# Shaping an antibody Fv against an IraD/Gp25-like protein

The target, a bacterial IraD/Gp25-like domain-containing protein: MVRQEQDVEEAIKIILLTRKGERPMRPEFGSDLHRLVFDPNDATSAGMAKRFVMEALARWEPRIEVTDVEAWADVADPGRLILSIHYQFLSTNSIRNLVFPYYVIPGEE

The starting heavy and light variable domains: VH: QVQLKQSGPGLVQPSQSLSITCTVSGFSLTDYGVHWVRQSPGKGLEWLGVIDDEGNTLYNTPFTSRLSINKDNSKSQVFFKMNSLQSNDTAIYYCARAFDKNSDAFDYWGQGTLVTVSA VL: DILLTQSPVILSVSPGERVSFSCRASQSINFLLHWYQQRTNGSPRLLIKYTEFRADGIPSRFSGSGSGTDFTLSINSVESEDIADYYCQQESGYPLTFGAGTKLELK

In silico complex, binder last:
């Protein structure tokens, strides 16, 4: 049971961090989060992040149902968005929250 | 318990075909993709191709004309065939399992098949 | 094709030391990089997937970091069983590619 929960958390991160189109054999796999135009004071950016997360996880992580997503800018790190994802395991009805950083603009190349 | 066991010939004559069978256990080929990678002193580790959980294949461009990957899900076997071998095809050939159907990280590997193509 | 450049070619260290392996990609691969260990006469063994996630059964002394083009594998206290070749591999684009490897040896 603990192992299944760890696998789901890893899968959520992989799905959200993968850009759609990166996988030629699975071009729809991933999320649109990379398309965000980061603005820490823009409520539209937070709403788009919520939509992109919910769409990606609904399609690619069938073991859960996402119940809420919050997003806010990390004031101390301007390239970083903090995501808070609330979800429920469909098999057990357990509720979980995953908070992790997402870098909207990858580090300068 | 996950295992990939390889069988096939070790010594091959120039212009001949290479066939390797990868027999898997501990997982279903309907749930995982299987990749082929070879390792040689000249080119190191080189990805050759994949057959995914649905049976779709993708080959590295230099090999598209001479490589064929097939599988039999009910026998848990993946079949690798490469035609027109030359001396620079001498390598250890591996089959490897992708971590899951949406990943290309290889969490389990076969033992390898040393293929020597005589000059 | 995406080129992965590993450095150095050889790392020589004493037991218990911290070591770091570098992998640099010719273009951004986001976080889509994996690390493998290969002991003499063995098959590659997955250590780290997706930059930072340890594969099952990998000791906590192994860790990974990086993003974009620069990636690091670290062993915080080298043990004799860690003598091996280490390879990075990307899955950002096809064909999948590997670095040329870094050999770890003990002094």
């Amino acid at each position: 049971m603990v192992r299944q929960e760890q696998d789901v958390e890893e899968a959520i991160k992989i799905i959200l961090l993968t850009r759609k189109g990166e996988r030629p054999m699975r071009p729809e796999f991933g999320s649109d989060l990379h398309r965000l135009v980061f603005d820490p004071n823009d409520a539209t950016s937070a709403g788009m992040a919520k939509r992109f997360v919910m769409e990606a996880l609904a399609r690619w992580e069938p073991r859960i149902e996402v119940t809420d997503v919050e997003a806010w800018a990390d004031v101390a790190d301007p390239g970083r968005l903090i995501l808070s994802i609330h979800y429920q395991f469909l098999s057990t009805n357990s509720i979980r929250n995953l908070v992790f950083p997402y870098y909207v603009i990858p580090g300068e190349e | 318990q996950v295992q990939l066991k390889q069988s096939g010939p070790g010594l091959v004559q120039p212009s001949q075909s290479l066939s390797i069978t990868c027999t898997v256990s501990g997982f279903s080929l309907t749930d995982y993709g299987v990749h082929w990678v070879r390792q040689s002193p000249g080119k190191g580790l080189e990805w050759l191709g994949v057959i995914d959980d649905e049976g779709n294949t993708l080959y590295n461009t230099p090999f598209t004309s001479r490589l064929s990957i097939n599988k039999d899900n009910s026998k848990s076997q993946v079949f690798f065939k490469m035609n027109s071998l030359q001396s620079n095809d001498t390598a250890i050939y591996y089959c490897a399992r992708a971590f899951d159907k949406n990943s290309d990280a290889f969490d389990y590997w076969g033992q390898g098949t040393l293929v020597t193509v005589s000059a | 094709d995406i080129l992965l450049t590993q450095s150095p070619v050889i790392l020589s260290v004493s037991p218990g030391e911290r070591v770091s392996f570098s992998c640099r990609a010719s273009q951004s691969i986001n976080f889509l990089l994996h690390w493998y260990q290969q002991r003499t006469n063995g098959s590659p063994r997955l250590l780290i997937k997706y930059t930072e996630f340890r594969a099952d059964g990998i000791p906590s002394r192994f860790s990974g970091s990086g993003s974009g083009t620069d990636f690091t594998l670290s062993i915080n206290s080298v043990e004799s069983e860690d003598i091996a070749d280490y390879y990075c591999q990307q899955e950002s684009g096809y064909p999948l590619t590997f670095g040329a490897g870094t050999k770890l040896e003990l002094k």

The site comprised a helical face (Arg3, Asp7, Glu10, Lys13, Ile14, Leu17 and Trp60) and loop residues (Thr18, Arg19, Glu22, Arg23, Pro24, Met25, Arg26 and Phe29). Every structure here was modeled, and every binding effect is a prediction rather than a measurement.

Binder residues are marked heavy or light and numbered sequentially along each chain, not by an antibody scheme; unmarked residues belong to the target. Each trial was built on the best design so far, called the reference.

## The third CDRs and their surroundings

In trial 1, light Lys49→Asn in the framework and light Ser92→Pro in CDR-L3 likely disfavored complex formation. The mutations removed a charge and restricted a loop's backbone, but neither the starting design nor the mutant docked reliably, so contacts offered no explanation.

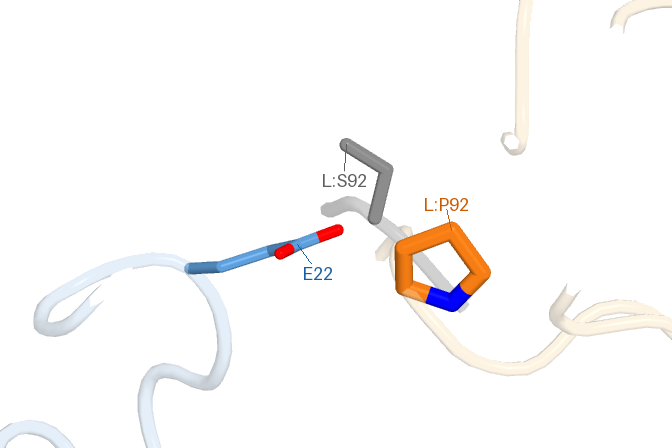
Light Ser92→Pro with target Glu22; close-ups show old side chains in gray, new ones in orange and target residues in blue. In every panel, a dashed line is a polar contact in that particular model; some don't hold up in repeat predictions, and the text doesn't count them.

In trial 2, the heavy Asn102→Ile mutant, altered in CDR-H3, was expected to bind less avidly than the reference. The placement remained uncertain, though this lone mutation suggested that an amide suited the position better than a branched hydrocarbon.

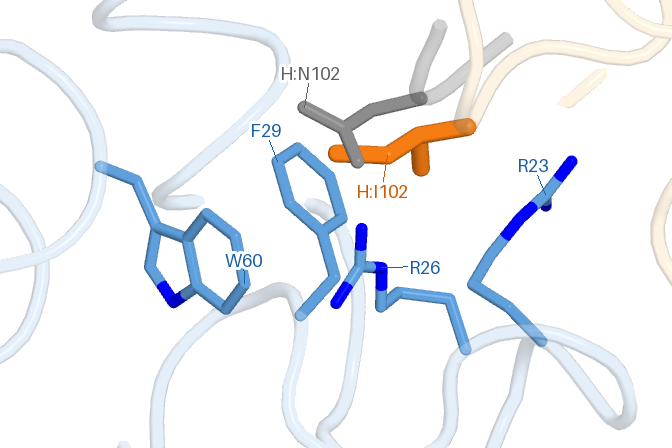
Heavy Asn102→Ile with target Arg23, Arg26, Phe29 and Trp60.

In trial 3, following heavy Asp52→Tyr in CDR-H2 and light Ser28→Gly in CDR-L1, predicted affinity decreased. With still no dependable complex, neither the added ring nor the more flexible backbone could be blamed. The starting design remained the reference.

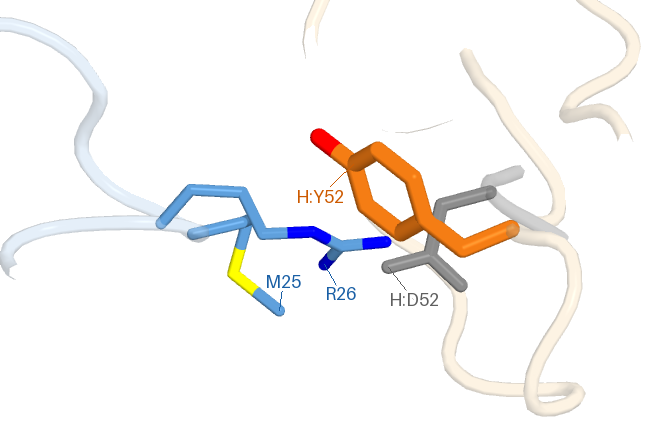
Heavy Asp52→Tyr with target Met25 and Arg26.

In trial 4, with the reference as baseline, heavy Phe99→Tyr in CDR-H3 and light Ser92→Arg raised predicted affinity. A well-defined complex emerged, in which the new hydroxyl group gave heavy Tyr99 a plausible means for its hydrogen bond to Asp7, while light Arg92 lay against Glu22 and formed a salt bridge. Both answered acidic target residues, so either could have helped. Both were kept.

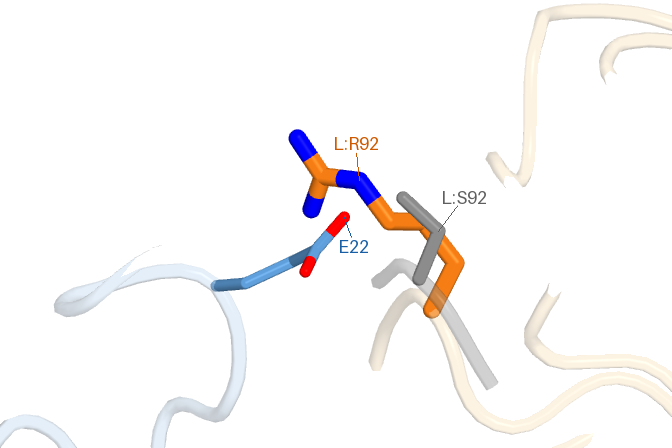
Light Ser92→Arg with target Glu22.

## The target loop from Thr18 to Phe29

Carrying heavy Val50→Ser in CDR-H2 and light Leu32→Lys in CDR-L1, the trial 5 binder was predicted to be far stronger than the reference. Heavy position 50 only grazed Met25 before and after. Light Leu32 had merely brushed Thr18 and Glu22, whereas the lysine hydrogen-bonded to the first and formed a salt bridge with the second. Elsewhere, heavy Asn102 gained a hydrogen bond to Arg26, and light Tyr94 left Met25. An amine facing a polar, acidic patch was the likelier explanation, though it was not tested alone. This design became the reference.

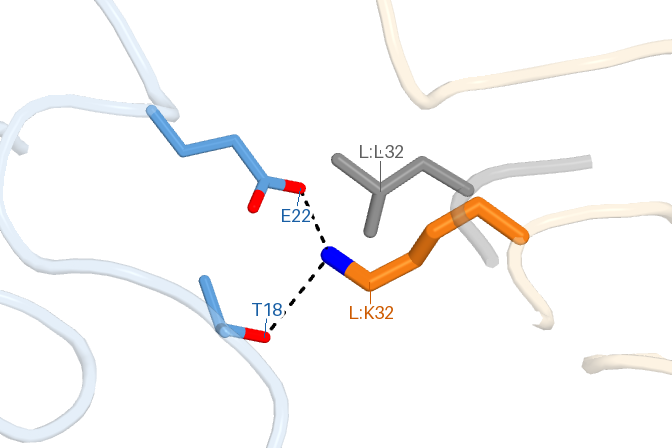
Light Leu32→Lys with target Thr18 and Glu22.

In trial 6, heavy Asp52→Leu and heavy Asn102→Phe pushed modeled binding sharply downward. Heavy Asp52 had rested on Met25 and paired with Arg26. Heavy Asn102 had made a backbone hydrogen bond with Arg23, hydrogen-bonded to Arg26 and packed against Phe29. The mutant no longer docked reliably. Nonpolar side chains probably served these arginines poorly, in keeping with trial 2.

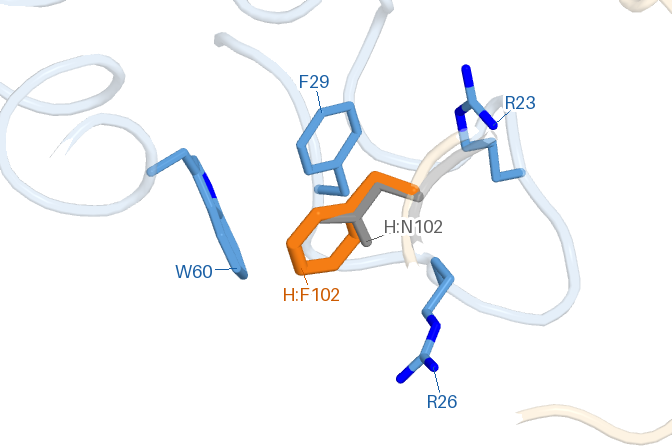
Heavy Asn102→Phe with target Arg23, Arg26, Phe29 and Trp60.

In trial 7, heavy Asn56→Leu and heavy Leu58→Ser, both in CDR-H2, likely disfavored complex formation strongly. Heavy position 56 lost its faint contact with Met25. Heavy Ser58 still met that methionine, but offered less hydrophobic surface than leucine. Light Lys32 also lost its salt bridge to Glu22, which may have outweighed new light-chain packing on Lys13, Thr18 and Met25.

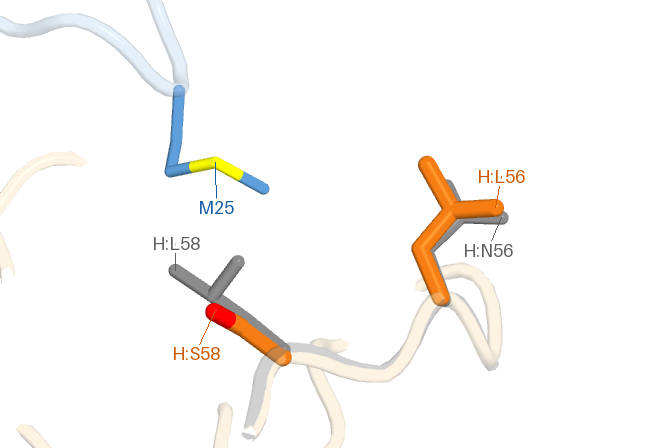
Heavy Leu58→Ser and heavy Asn56→Leu with target Met25, the old binder laid onto the new pose.

In trial 8, the heavy Asp52→Asn mutant was expected to bind more avidly than the reference, and replaced it. The amide kept the packing on Met25 but gave up the salt bridge to Arg26, so the contacts did not explain the gain. Perhaps a neutral residue eased the crowding of negative charge beside heavy Asp53 and heavy Glu54.

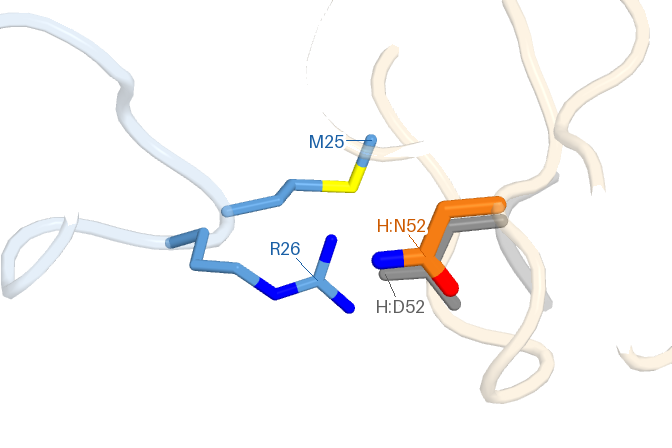
Heavy Asp52→Asn with target Met25 and Arg26.

In trial 9, following heavy Asp53→Lys and heavy Leu58→Met in CDR-H2, predicted affinity fell steeply. Heavy Met58 covered Pro24 and Met25 as the leucine had. Heavy Lys53, however, replaced a salt bridge to Arg26 with two positive charges close together, making repulsion the more plausible cause.

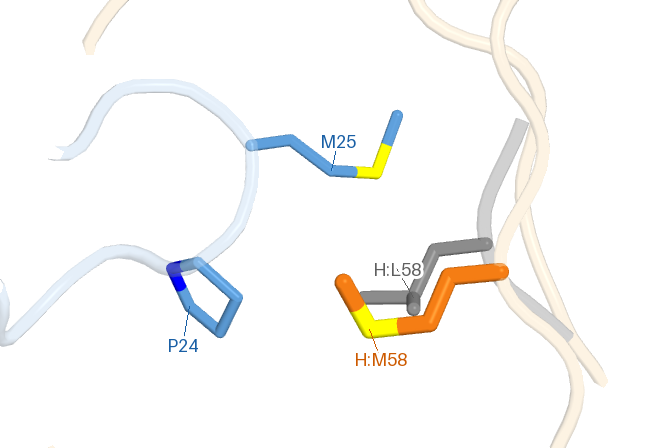
Heavy Leu58→Met with target Pro24 and Met25.

In trial 10, heavy Lys101→Arg and heavy Asp104→Ser in CDR-H3, with light Tyr94→Asn in CDR-L3, greatly lowered predicted affinity. Heavy Lys101 had lain against Arg26 with a backbone hydrogen bond, heavy Asp104 had paired with Arg23, and light Tyr94 had covered Pro24. The mutant had no trustworthy placement. Losing an acid and a ring could each have mattered, but their effects were not separated.

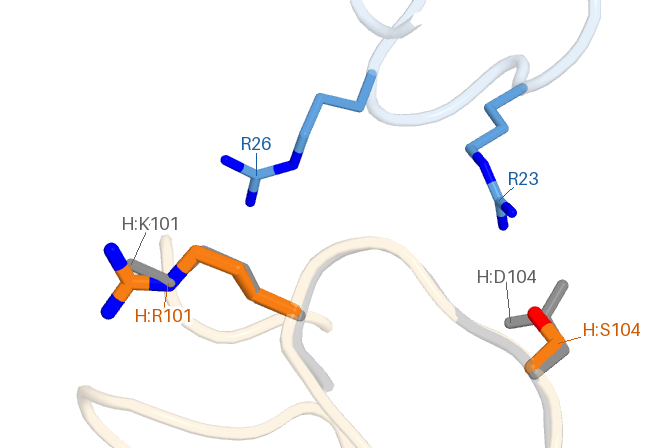
Heavy Lys101→Arg and heavy Asp104→Ser with target Arg23 and Arg26.

Carrying heavy Asn52→Asp, light Ser28→Thr and light Arg92→Glu, the trial 11 binder was probably much weaker than the reference. Heavy Asn52 had packed on Met25, light Ser28 had skimmed Glu108, and light Arg92 had rested on Glu22, close to the like charge of Arg19. No clear complex survived. Undoing trial 8 presumably contributed, and a glutamate that might have suited Arg19 also risked repelling Glu22.

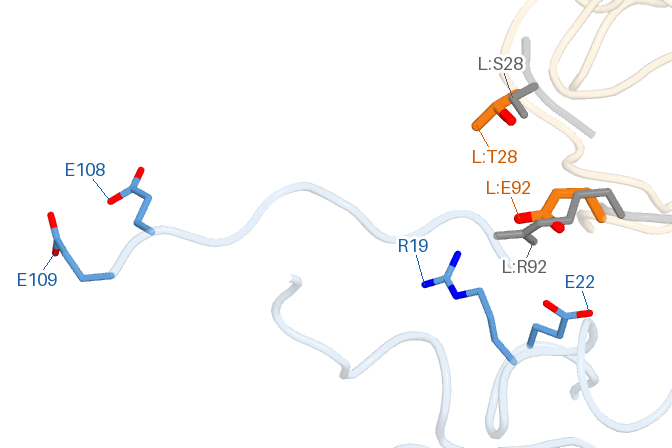
Light Arg92→Glu and light Ser28→Thr with target Arg19, Glu22, Glu108 and Glu109.

In trial 12, heavy Gly33→Leu in CDR-H1 pushed computed binding downward. The glycine had made no lasting contact, and the leucine only just reached Met25. That did not account for the loss, although the added bulk may have disturbed the binder's own loops.

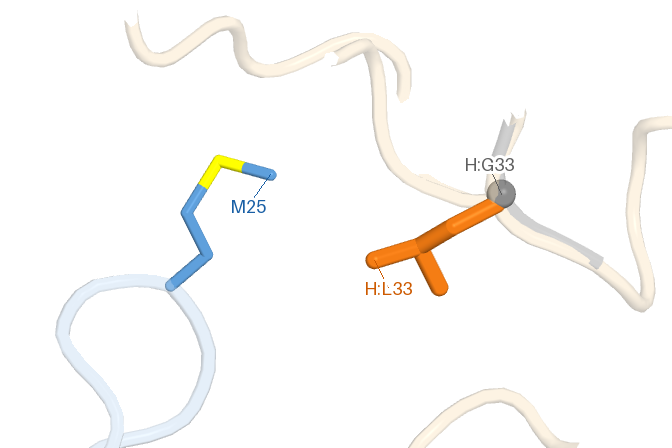
Heavy Gly33→Leu with target Met25.

## The helical face and its border with the loop

In trial 13, light Phe53→Asn in CDR-L2 and light Tyr94→Thr likely hindered complex formation severely. Light Phe53 had packed on Glu10 and Lys13, but the asparagine reached only Glu10. Light Thr94 scarcely met Pro24, which the tyrosine had covered. Light Asn30 also lost its hydrogen bond to the Leu17 backbone, while light Lys49 moved away from the like-charged Arg3. Broad rings seemed better suited to lying on proline and on the hydrocarbon stems of charged residues.

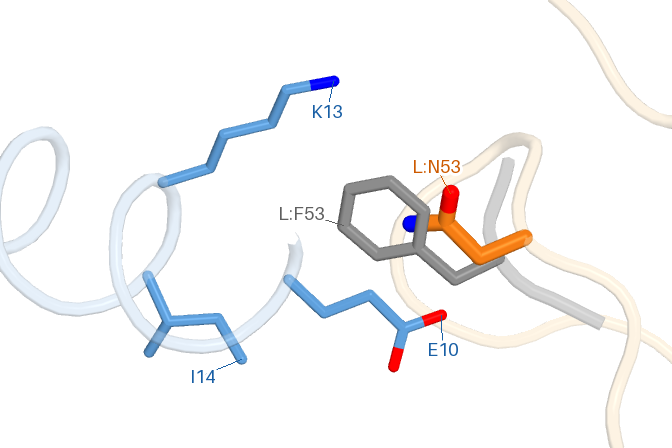
Light Phe53→Asn with target Glu10, Lys13 and Ile14.

In trial 14, the mutant with heavy Ser103→Glu and heavy Asp107→Val in CDR-H3, plus light Arg54→Lys in CDR-L2, was expected to bind more avidly than the reference. Heavy Glu103 brushed Ile14 as well as Arg23, which the serine had already grazed. Heavy position 107 stayed off the target, and light position 54 stayed marginally in touch with Arg3. Elsewhere, heavy Tyr99 regained its hydrogen bond to Asp7 and packed against it, light Lys49 drew away from Arg3, and heavy Lys101 lost its backbone hydrogen bond to Arg26. Any benefit therefore looked indirect, and all three mutations were carried forward.

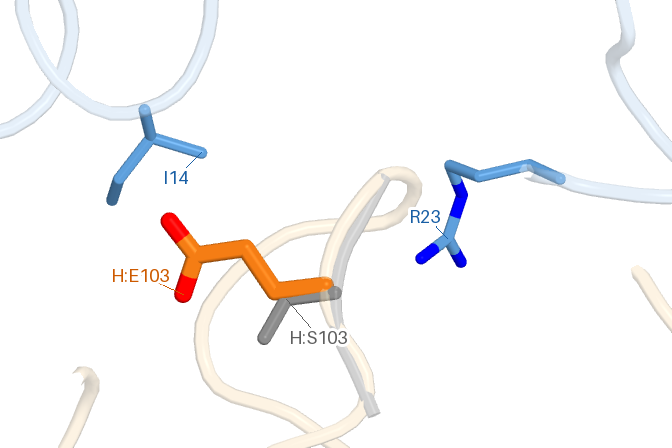
Heavy Ser103→Glu with target Ile14 and Arg23.

In trial 15, following light Lys32→Asn and light Asp56→Tyr, the latter in CDR-L2, predicted affinity dropped sharply. The shorter, neutral light Asn32 lost the hydrogen bond to Thr18 and the salt bridge to Glu22. Light Tyr56 only skimmed Arg3, with which the aspartate had paired. Heavy Glu54 also lost its salt bridge to Arg26. Light Arg92 gained one to Glu22, apparently too little compensation.

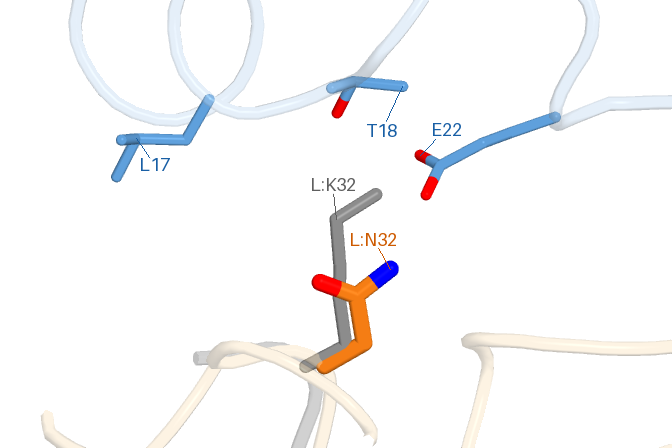
Light Lys32→Asn with target Leu17, Thr18 and Glu22.

## The whole interface

The best design came from trial 14, with a confidently modeled interface and far better predicted binding than the start. It carried heavy Val50→Ser, Asp52→Asn, Phe99→Tyr, Ser103→Glu and Asp107→Val, and light Leu32→Lys, Arg54→Lys and Ser92→Arg.

Its sequences: VH: QVQLKQSGPGLVQPSQSLSITCTVSGFSLTDYGVHWVRQSPGKGLEWLGSINDEGNTLYNTPFTSRLSINKDNSKSQVFFKMNSLQSNDTAIYYCARAYDKNEDAFVYWGQGTLVTVSA VL: DILLTQSPVILSVSPGERVSFSCRASQSINFKLHWYQQRTNGSPRLLIKYTEFKADGIPSRFSGSGSGTDFTLSINSVESEDIADYYCQQERGYPLTFGAGTKLELK

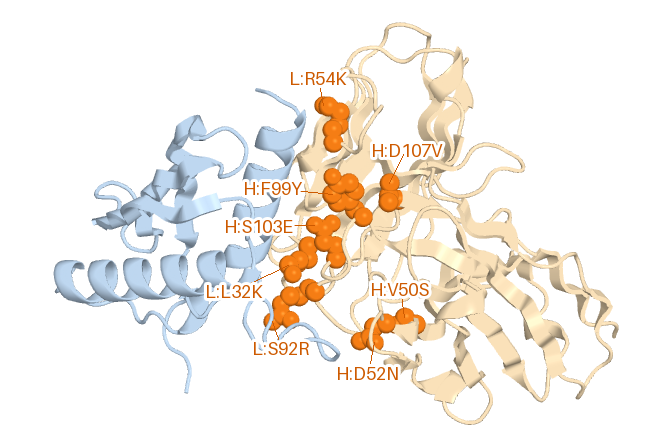
The final complex, with the target pale blue, the binder pale orange and side chains that differ from the start as orange spheres.

The predictions favored complementary charges, although most positions were tested only in combination. Glu22 was served by long, basic side chains at light 32 and 92. Acids met Arg26 from heavy 53 and 54, Arg23 from heavy 104 and light 91, and Arg3 from light 56. Neutral polar groups completed the network: asparagines at heavy 52, heavy 102 and light 30, and a tyrosine at heavy 99 for Asp7.

The favored packing came from aromatic rings at light 31, 50 and 53 on the helical face around Ile14, a tyrosine at light 94 on Pro24, and a leucine at heavy 58 on Met25. The predictions argued against reversing the charge at heavy 53 or light 92, shrinking the packing residues, placing hydrophobic side chains at heavy 52 or 102, and adding bulk at heavy 33. They also showed that a salt bridge could be dispensable, since asparagine at heavy 52 was preferred to an aspartate that made one.